# A nanobody interface on a Bacillus recombinase catalytic domain

The target was a Bacillus protein containing a resolvase/invertase-type recombinase catalytic domain. Its binding site combined an exposed β-strand with neighbouring helices.

Target sequence: MIYGYVRKSSEIQKPMLLKNIEELNQAGAEKVYCEIASESSEEKQALNELIAGLKSGDEVYLLGFNHLSRNESEVKSILEEIKARGAETKVLTK

Starting nanobody sequence: EVQLLESGGGEVQPGGSLRLSCAASGFAVRSSTMSWYRQAPGKQREWVSTIYVDGATYYAESVKGRFTISRDNAKNTLYLQMSSLRAEDTAVYYCAKRQITERENSMIVQLYWGQGTLVTVKP

Co-folded model of the target and the binder:
């Protein structure tokens, strides 16, 4: 399955979630997990749920790595976990 | 239960026209964001067109001016009028409904698909 993920850090950015969901759907994401969450991994419940359900051959579409975290080390850790589950990550350029 | 049934596909010569239909049940087409997608053999599914609840329509650049999305709310049916068909339009065409499940600080957006209808544009 092709998944998408979008995160914003505050409610002020909530209208942009809908625009980002549309971009991911148009790129081919079939199921998009969205949340307003801080940089804490415990607060990223939608991301954790997405990752927990990944199966080999799945794909995760992102509009940018910053959606996973602004911390580069955490981004790398998340990408490694996705890959360890047999899934692949694609960052959309548009 | 959401169900989508596409029809109207077939073989057509280049430059020809087809009208695809998508009969919906389990929800009202007029109250949903509806889309067409297509998948050519060996390629990923790609977006073709969307009609929003307010009636606004949008198209992929590759089909602008040739395809028209519309709906008949009384028949609960989505349409795609295709004209000036080309070989690269050969694909299985899918009708899709967007479902949003909202939670307090998150949402899940799921696309529901029909079985598809095959359009073949001969060389």
């Amino acid at each position: 399955m092709i998944y998408g993920y979008v995160r914003k850090s505050s409610e002020i950015q909530k209208p942009m979630l809908l625009k980002n969901i549309e971009e991911l759907n148009q790129a081919g994401a079939e199921k998009v997990y969205c949340e307003i969450a801080s940089e804490s991994s415990e607060e990223k419940q939608a991301l954790n749920e997405l990752i927990a359900g990944l199966k080999s051959g799945d794909e995760v579409y992102l509009l940018g790595f910053n959606h996973l975290s602004r911390n580069e080390s955490e981004v790398k850790s998340i990408l490694e976990e996705i890959k360890a589950r047999g899934a692949e990550t694609k960052v959309l350029t548009k | 239960e959401v169900q989508l049934l596409e029809s109207g596909g077939g073989e057509v010569q280049p430059g020809g026209s087809l009208r695809l239909s998508c009969a919906a049940s389990g929800f009202a087409v007029r109250s949903s964001t509806m889309s067409w997608y297509r998948q050519a053999p060996g390629k990923q599914r790609e977006w073709v067109s969307t009609i929003y609840v307010d009636g606004a329509t949008y198209y992929a650049e590759s089909v602008k001016g040739r395809f028209t999305i519309s709906r008949d709310n009384a028949k609960n049916t989505l349409y795609l009028q295709m004209s000036s068909l080309r070989a690269e339009d050969t694909a299985v065409y899918y009708c899709a409904k967007r479902q949003i499940t909202e939670r307090e600080n998150s949402m899940i957006v799921q696309l529901y698909w029909g079985q598809g209808t095959l359009v073949t544009v001969k060389p």

Residues were numbered sequentially along each chain, without an antibody numbering scheme. In the starting design, CDR3 residues Asn105, Met107, Val109 and Leu111 formed backbone hydrogen bonds with target Ile36, Cys34, Val32 and Glu30, respectively. Binder Tyr37, Trp47, Tyr52 and Arg98 met the target helix bearing Glu22, Asn25 and Gln26.

All structures were computed, and every binding outcome was inferred from them without measurement. Each candidate was built from, and compared with, the best design so far, termed the reference.

## The CDR3 strand and its flanks

The first candidate changed binder leucine 111 to tyrosine and was predicted to bind worse. Tyr111 kept the contacts with target Asn25 and Glu30 and also reached Ile21. However, binder Trp47 lost its contact with target Gln26, and binder Tyr52 its hydrogen bond to Glu22, suggesting that the ring disturbed the fit along the helix.

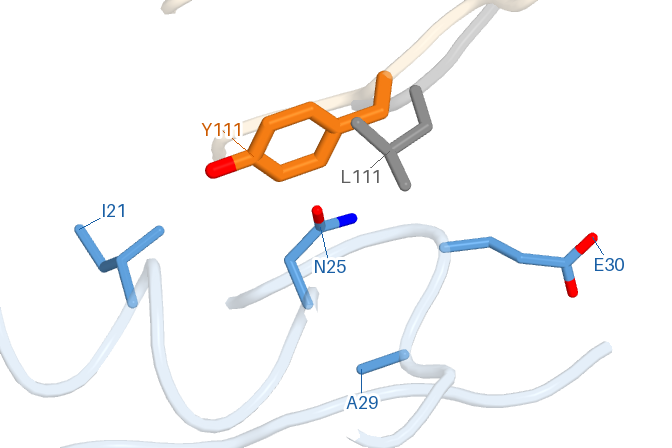
Leucine 111 (gray) to tyrosine (orange), with target Ile21, Asn25, Ala29 and Glu30 in blue. Throughout, dashed lines are the polar contacts of just the one model drawn; the description keeps to bonds found in a majority of the models.

Substituting arginine 98 to lysine together with asparagine 105 to serine was predicted to be tolerated, with no clear gain, and the reference stayed. Lys98 preserved the salt bridge to target Glu22 and added a hydrogen bond to Asn25. Ser105 still paired with target Ile36, through backbone atoms common to both residues.

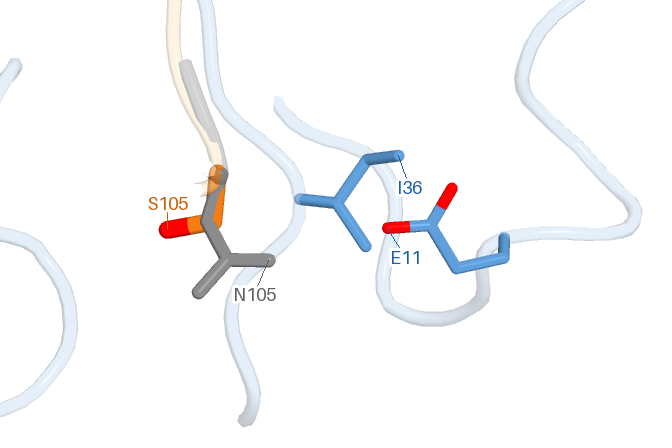
Asparagine 105 to serine, with target Glu11 and Ile36.

Predicted affinity fell when serine 106 to alanine, valine 109 to isoleucine and glutamine 110 to leucine were combined. The new side chains still rested against target Glu35, Ile21 and Lys31, respectively, but leucine could not reproduce the glutamine's hydrogen bond to the Glu30 backbone. That loss may have contributed, although no substitution was isolated.

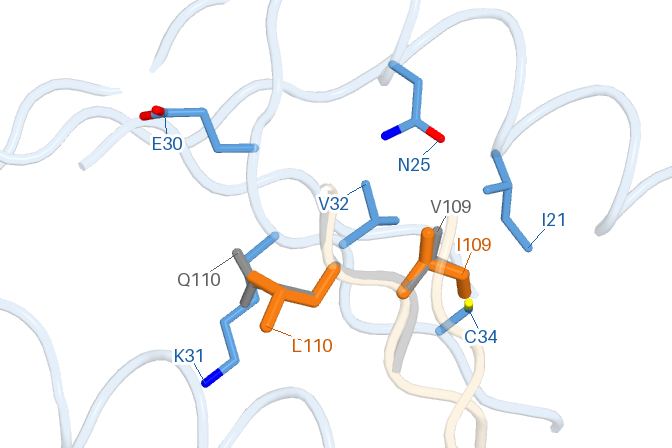
Valine 109 to isoleucine and glutamine 110 to leucine, with target Ile21, Glu30, Lys31 and Val32.

A candidate carrying only valine 109 to phenylalanine ranked lower. The ring retained valine's contact with target Ile21 and extended over Asn25 and Val32, with backbone pairing intact. The wider contact brought no benefit, possibly because the space between helix and strand suited a smaller side chain.

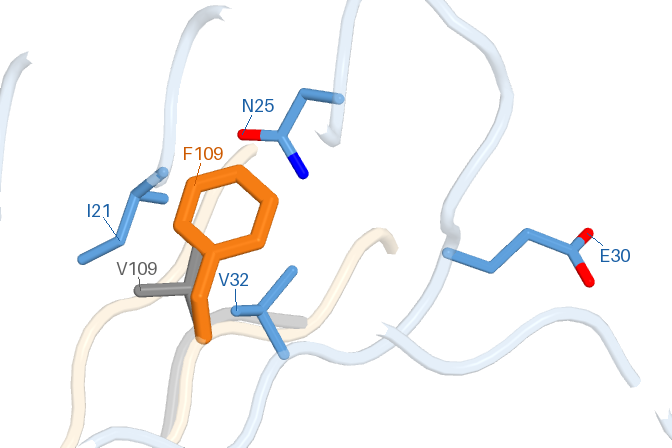
Valine 109 to phenylalanine, with target Ile21, Asn25 and Val32.

Leucine 111 to isoleucine was expected to hurt, leaving the starting design as the reference. Contacts with target Asn25 and Glu30 persisted, while binder Tyr52 again lost its hydrogen bond to target Glu22. Branching closer to the backbone may have altered the fit, but the local contacts offered no explanation.

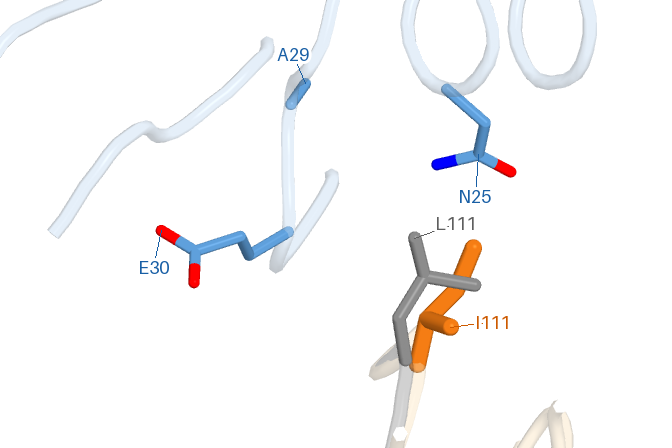
Leucine 111 to isoleucine, with target Asn25, Ala29 and Glu30.

## CDR2 and the other loops

In CDR2, tyrosine 52 to leucine was predicted to be advantageous, and this candidate became the reference. Tyr52 had lain against target Glu22 and hydrogen-bonded to it, whereas Leu52 made no persistent target contact. The contacts did not explain the gain. They did suggest that this hydrogen bond was dispensable, making its loss a doubtful explanation for the results at position 111.

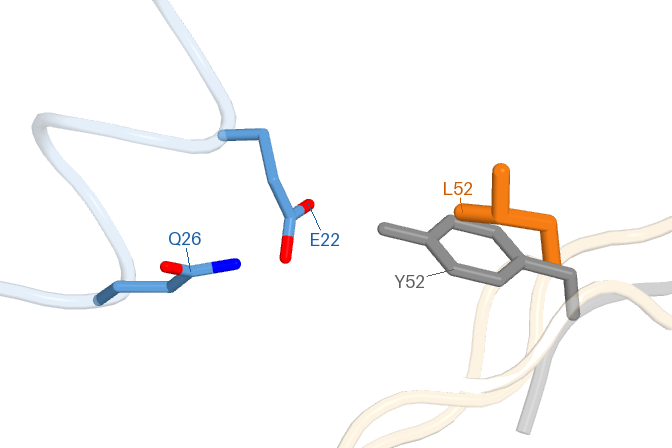
Tyrosine 52 to leucine, with target Glu22 and Gln26.

With valine 29 to isoleucine, tyrosine 58 to glutamine and serine 106 to glycine, predicted affinity rose, and all three were carried forward. Gln58 in CDR2 hydrogen-bonded to target Gln26, where tyrosine had made no lasting contact. Position 29 in CDR1 remained outside the interface. In CDR3, Gly106 only grazed target Cys34 and Glu35, giving up serine's packing against the latter, and binder Met107 lost contact with target Leu17. The new bond between glutamines was a plausible contributor, but its effect could not be separated from the rest.

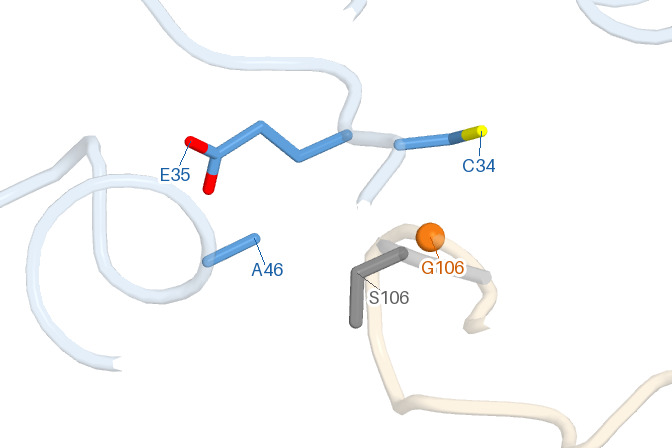
Serine 106 to glycine, with target Cys34, Glu35 and Ala46.

## The strand face at target Lys31 and Tyr33

Changing binder isoleucine 108 to tyrosine was predicted to be severely damaging. Both residues lay across target Lys31 and Tyr33, and binder Met107 even regained its contact with target Leu17. The contacts left the large penalty unexplained, although a bulky ring may have fitted this surface less well than a compact aliphatic group.

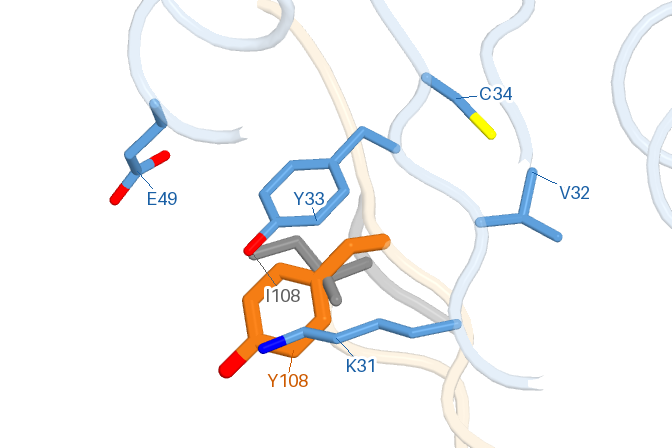
Isoleucine 108 to tyrosine, with target Lys31, Tyr33 and Glu49.

Isoleucine 108 to valine left predicted affinity about the same and was not adopted. Valine maintained the packing against target Lys31 and Tyr33. Both side chains are hydrophobic and β-branched, which suits a strand, and isoleucine's extra carbon appeared to matter little.

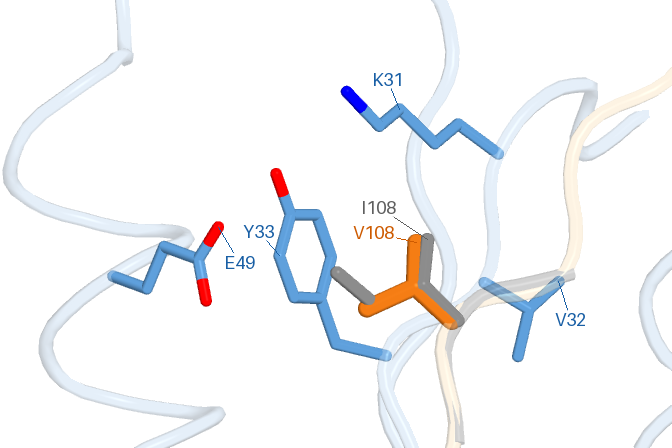
Isoleucine 108 to valine, with target Lys31 and Tyr33.

The candidate pairing glutamine 58 to histidine with isoleucine 108 to arginine was predicted to bind worse. His58 made only glancing contact with target Gln26 in place of the hydrogen bond. Arg108 left target Lys31, lay against Tyr33 and Ala46, and formed a salt bridge with Glu49 as binder Arg103 lost its own. The charge pair was thus merely exchanged. Binder Thr50, Arg98 and Met107 gained helix contacts, apparently without compensating, and either substitution could have caused the decline.

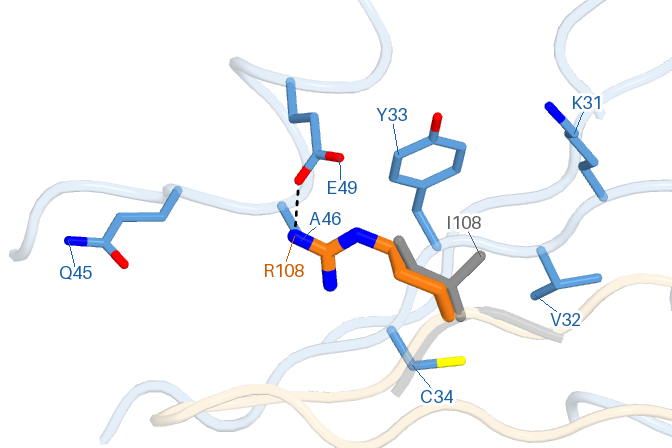
Isoleucine 108 to arginine, with target Lys31, Tyr33, Ala46 and Glu49.

Glutamine 110 to glutamate ranked level with the reference, which was retained. By this stage, Gln110 only packed against target Lys31. Glutamate kept that contact and added a salt bridge to the lysine, perhaps worth little on a surface where water competes for both charges.

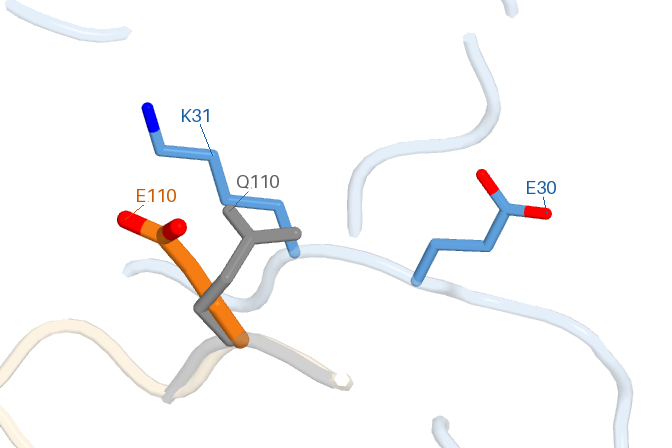
Glutamine 110 to glutamate, with target Glu30 and Lys31.

When isoleucine 108 to aspartate accompanied valine 109 to leucine, predicted affinity fell sharply. Asp108 touched target Tyr33 but no longer Lys31. Leu109 spread from target Ile21 onto Asn25 and Val32, while binder Leu111 lost its packing against Asn25. Binder Tyr37, Gln44 and Arg103 gained contacts elsewhere. A carboxylate at a position suited to hydrophobic packing, crowding by the larger leucine, or both could have been responsible.

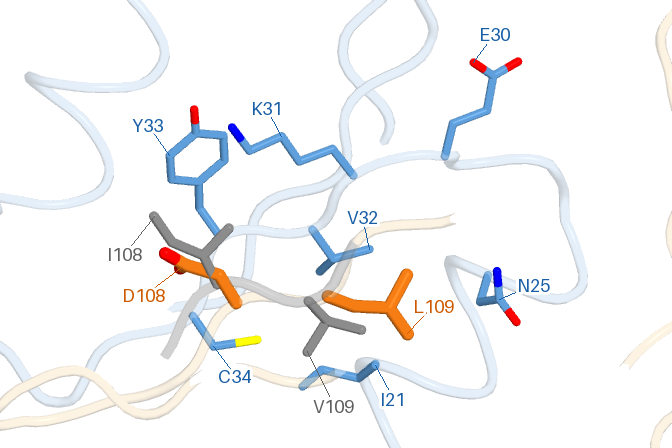
Isoleucine 108 to aspartate and valine 109 to leucine, with target Ile21, Asn25, Lys31, Val32 and Tyr33.

## The target helix and the binder loops around it

The combination of arginine 98 to lysine and glutamine 110 to glutamate was predicted to bind better and became the reference. Lys98 kept the salt bridge to target Glu22 and added a hydrogen bond to Asn25, while Glu110 gained a salt bridge to target Lys31. Binder Thr50 also acquired a hydrogen bond to Glu22. Glu110 alone, and Lys98 alongside Ser105 in an earlier background, had appeared neutral, so small polar gains may have added up here.

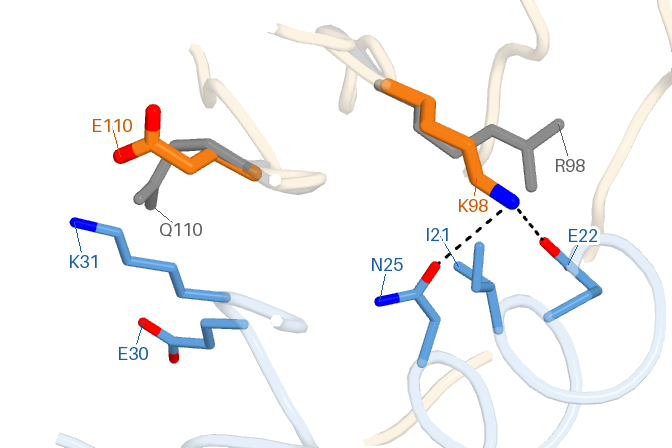
Arginine 98 to lysine and glutamine 110 to glutamate, with target Glu22, Asn25 and Lys31.

Leucine 111 to phenylalanine was expected to hurt substantially. Phe111 kept the contact with target Asn25 and the backbone bond to Glu30, but exchanged packing against Glu30 for Ile21. Binder Tyr37, Trp47 and Thr50 lost their respective contacts with target Asn25, Gln26 and Glu22. As with tyrosine, an aromatic ring here seemed to unsettle the neighbouring interface.

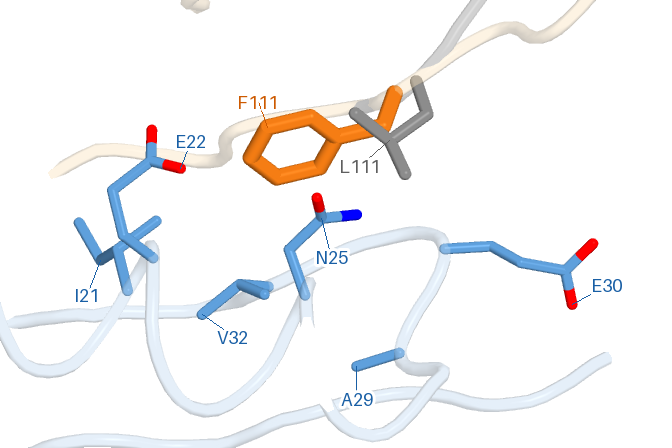
Leucine 111 to phenylalanine, with target Ile21, Glu22, Asn25 and Glu30.

The substitution of glutamine 58 to lysine ranked far lower. The hydrogen bond to target Gln26 disappeared, and Lys58 merely brushed Glu22 and Gln26 without forming a salt bridge. Together with the histidine-containing candidate, this suggested that a neutral amide of glutamine's reach suited the position.

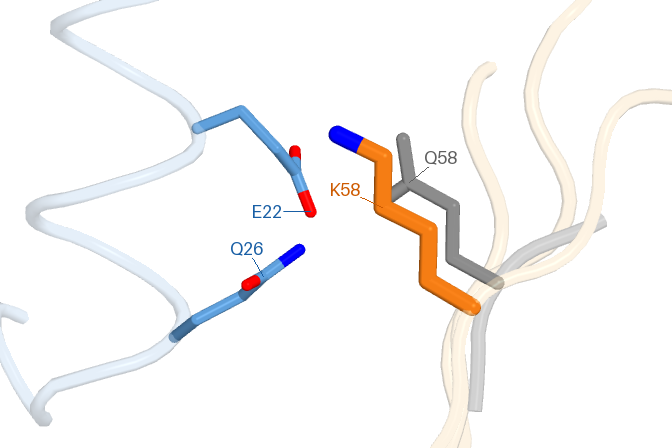
Glutamine 58 to lysine, with target Glu22 and Gln26.

Valine 53 to glycine, in CDR2, was expected to help and was adopted. Neither residue made sustained contact with the target, so direct interactions did not account for the gain. Glycine's backbone freedom may have let the loop settle more favorably.

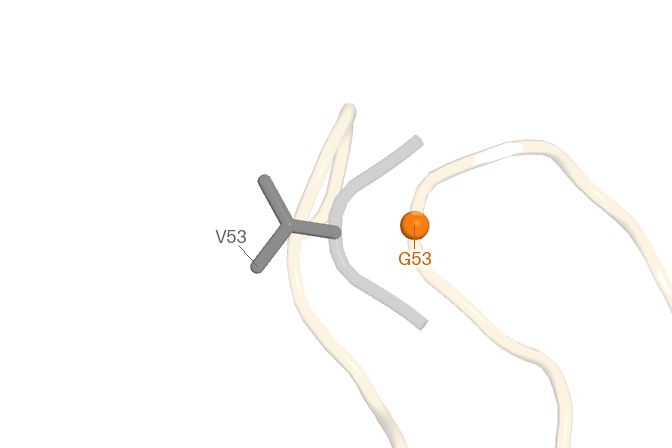
Valine 53 to glycine, with no target residue near enough to be shown.

## The complete interface

This last candidate was the best overall and was predicted to bind far better than the starting design. It carried Ile29, Leu52, Gly53, Gln58, Lys98, Gly106 and Glu110.

Final nanobody sequence: EVQLLESGGGEVQPGGSLRLSCAASGFAIRSSTMSWYRQAPGKQREWVSTILGDGATQYAESVKGRFTISRDNAKNTLYLQMSSLRAEDTAVYYCAKKQITERENGMIVELYWGQGTLVTVKP

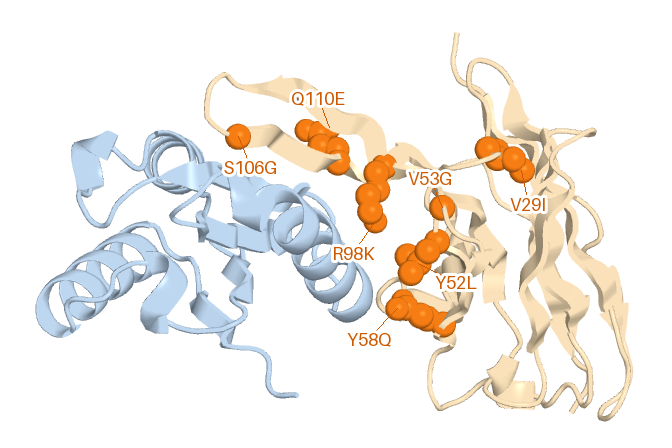
The final complex, with the target in pale blue, the binder in pale orange and the side chains that differ from the start as orange spheres.

The predictions favored a CDR3 paired with the target strand through the backbone of binder positions 105, 107, 109 and 111, with Arg103 reaching target Glu49. Along this segment, they preferred compact aliphatic side chains: isoleucine or valine at 108 over target Lys31 and Tyr33, valine at 109 against Ile21, and leucine at 111 against Asn25 and Glu30.

At the helix, the favored partners were mostly polar: binder Gln58 for target Gln26, Lys98 for Glu22 and Asn25, and Thr50 for Glu22, supported by framework Tyr37 and Trp47. Lys98 was favored jointly with Glu110, although the final model showed Glu110 against target Lys31 without the salt bridge. Leu52 and Gly53 were preferred to the larger original residues despite making no lasting target contact.

The predictions argued against aromatic rings at binder positions 108, 109 and 111, isoleucine at 111 and lysine at 58. Charged residues at 108 and larger aliphatic residues at 109 also appeared unfavorable, though they were tested only alongside other substitutions. Overall, the models favored preserving the fit to both strand and helix over enlarging side chains to gain contacts.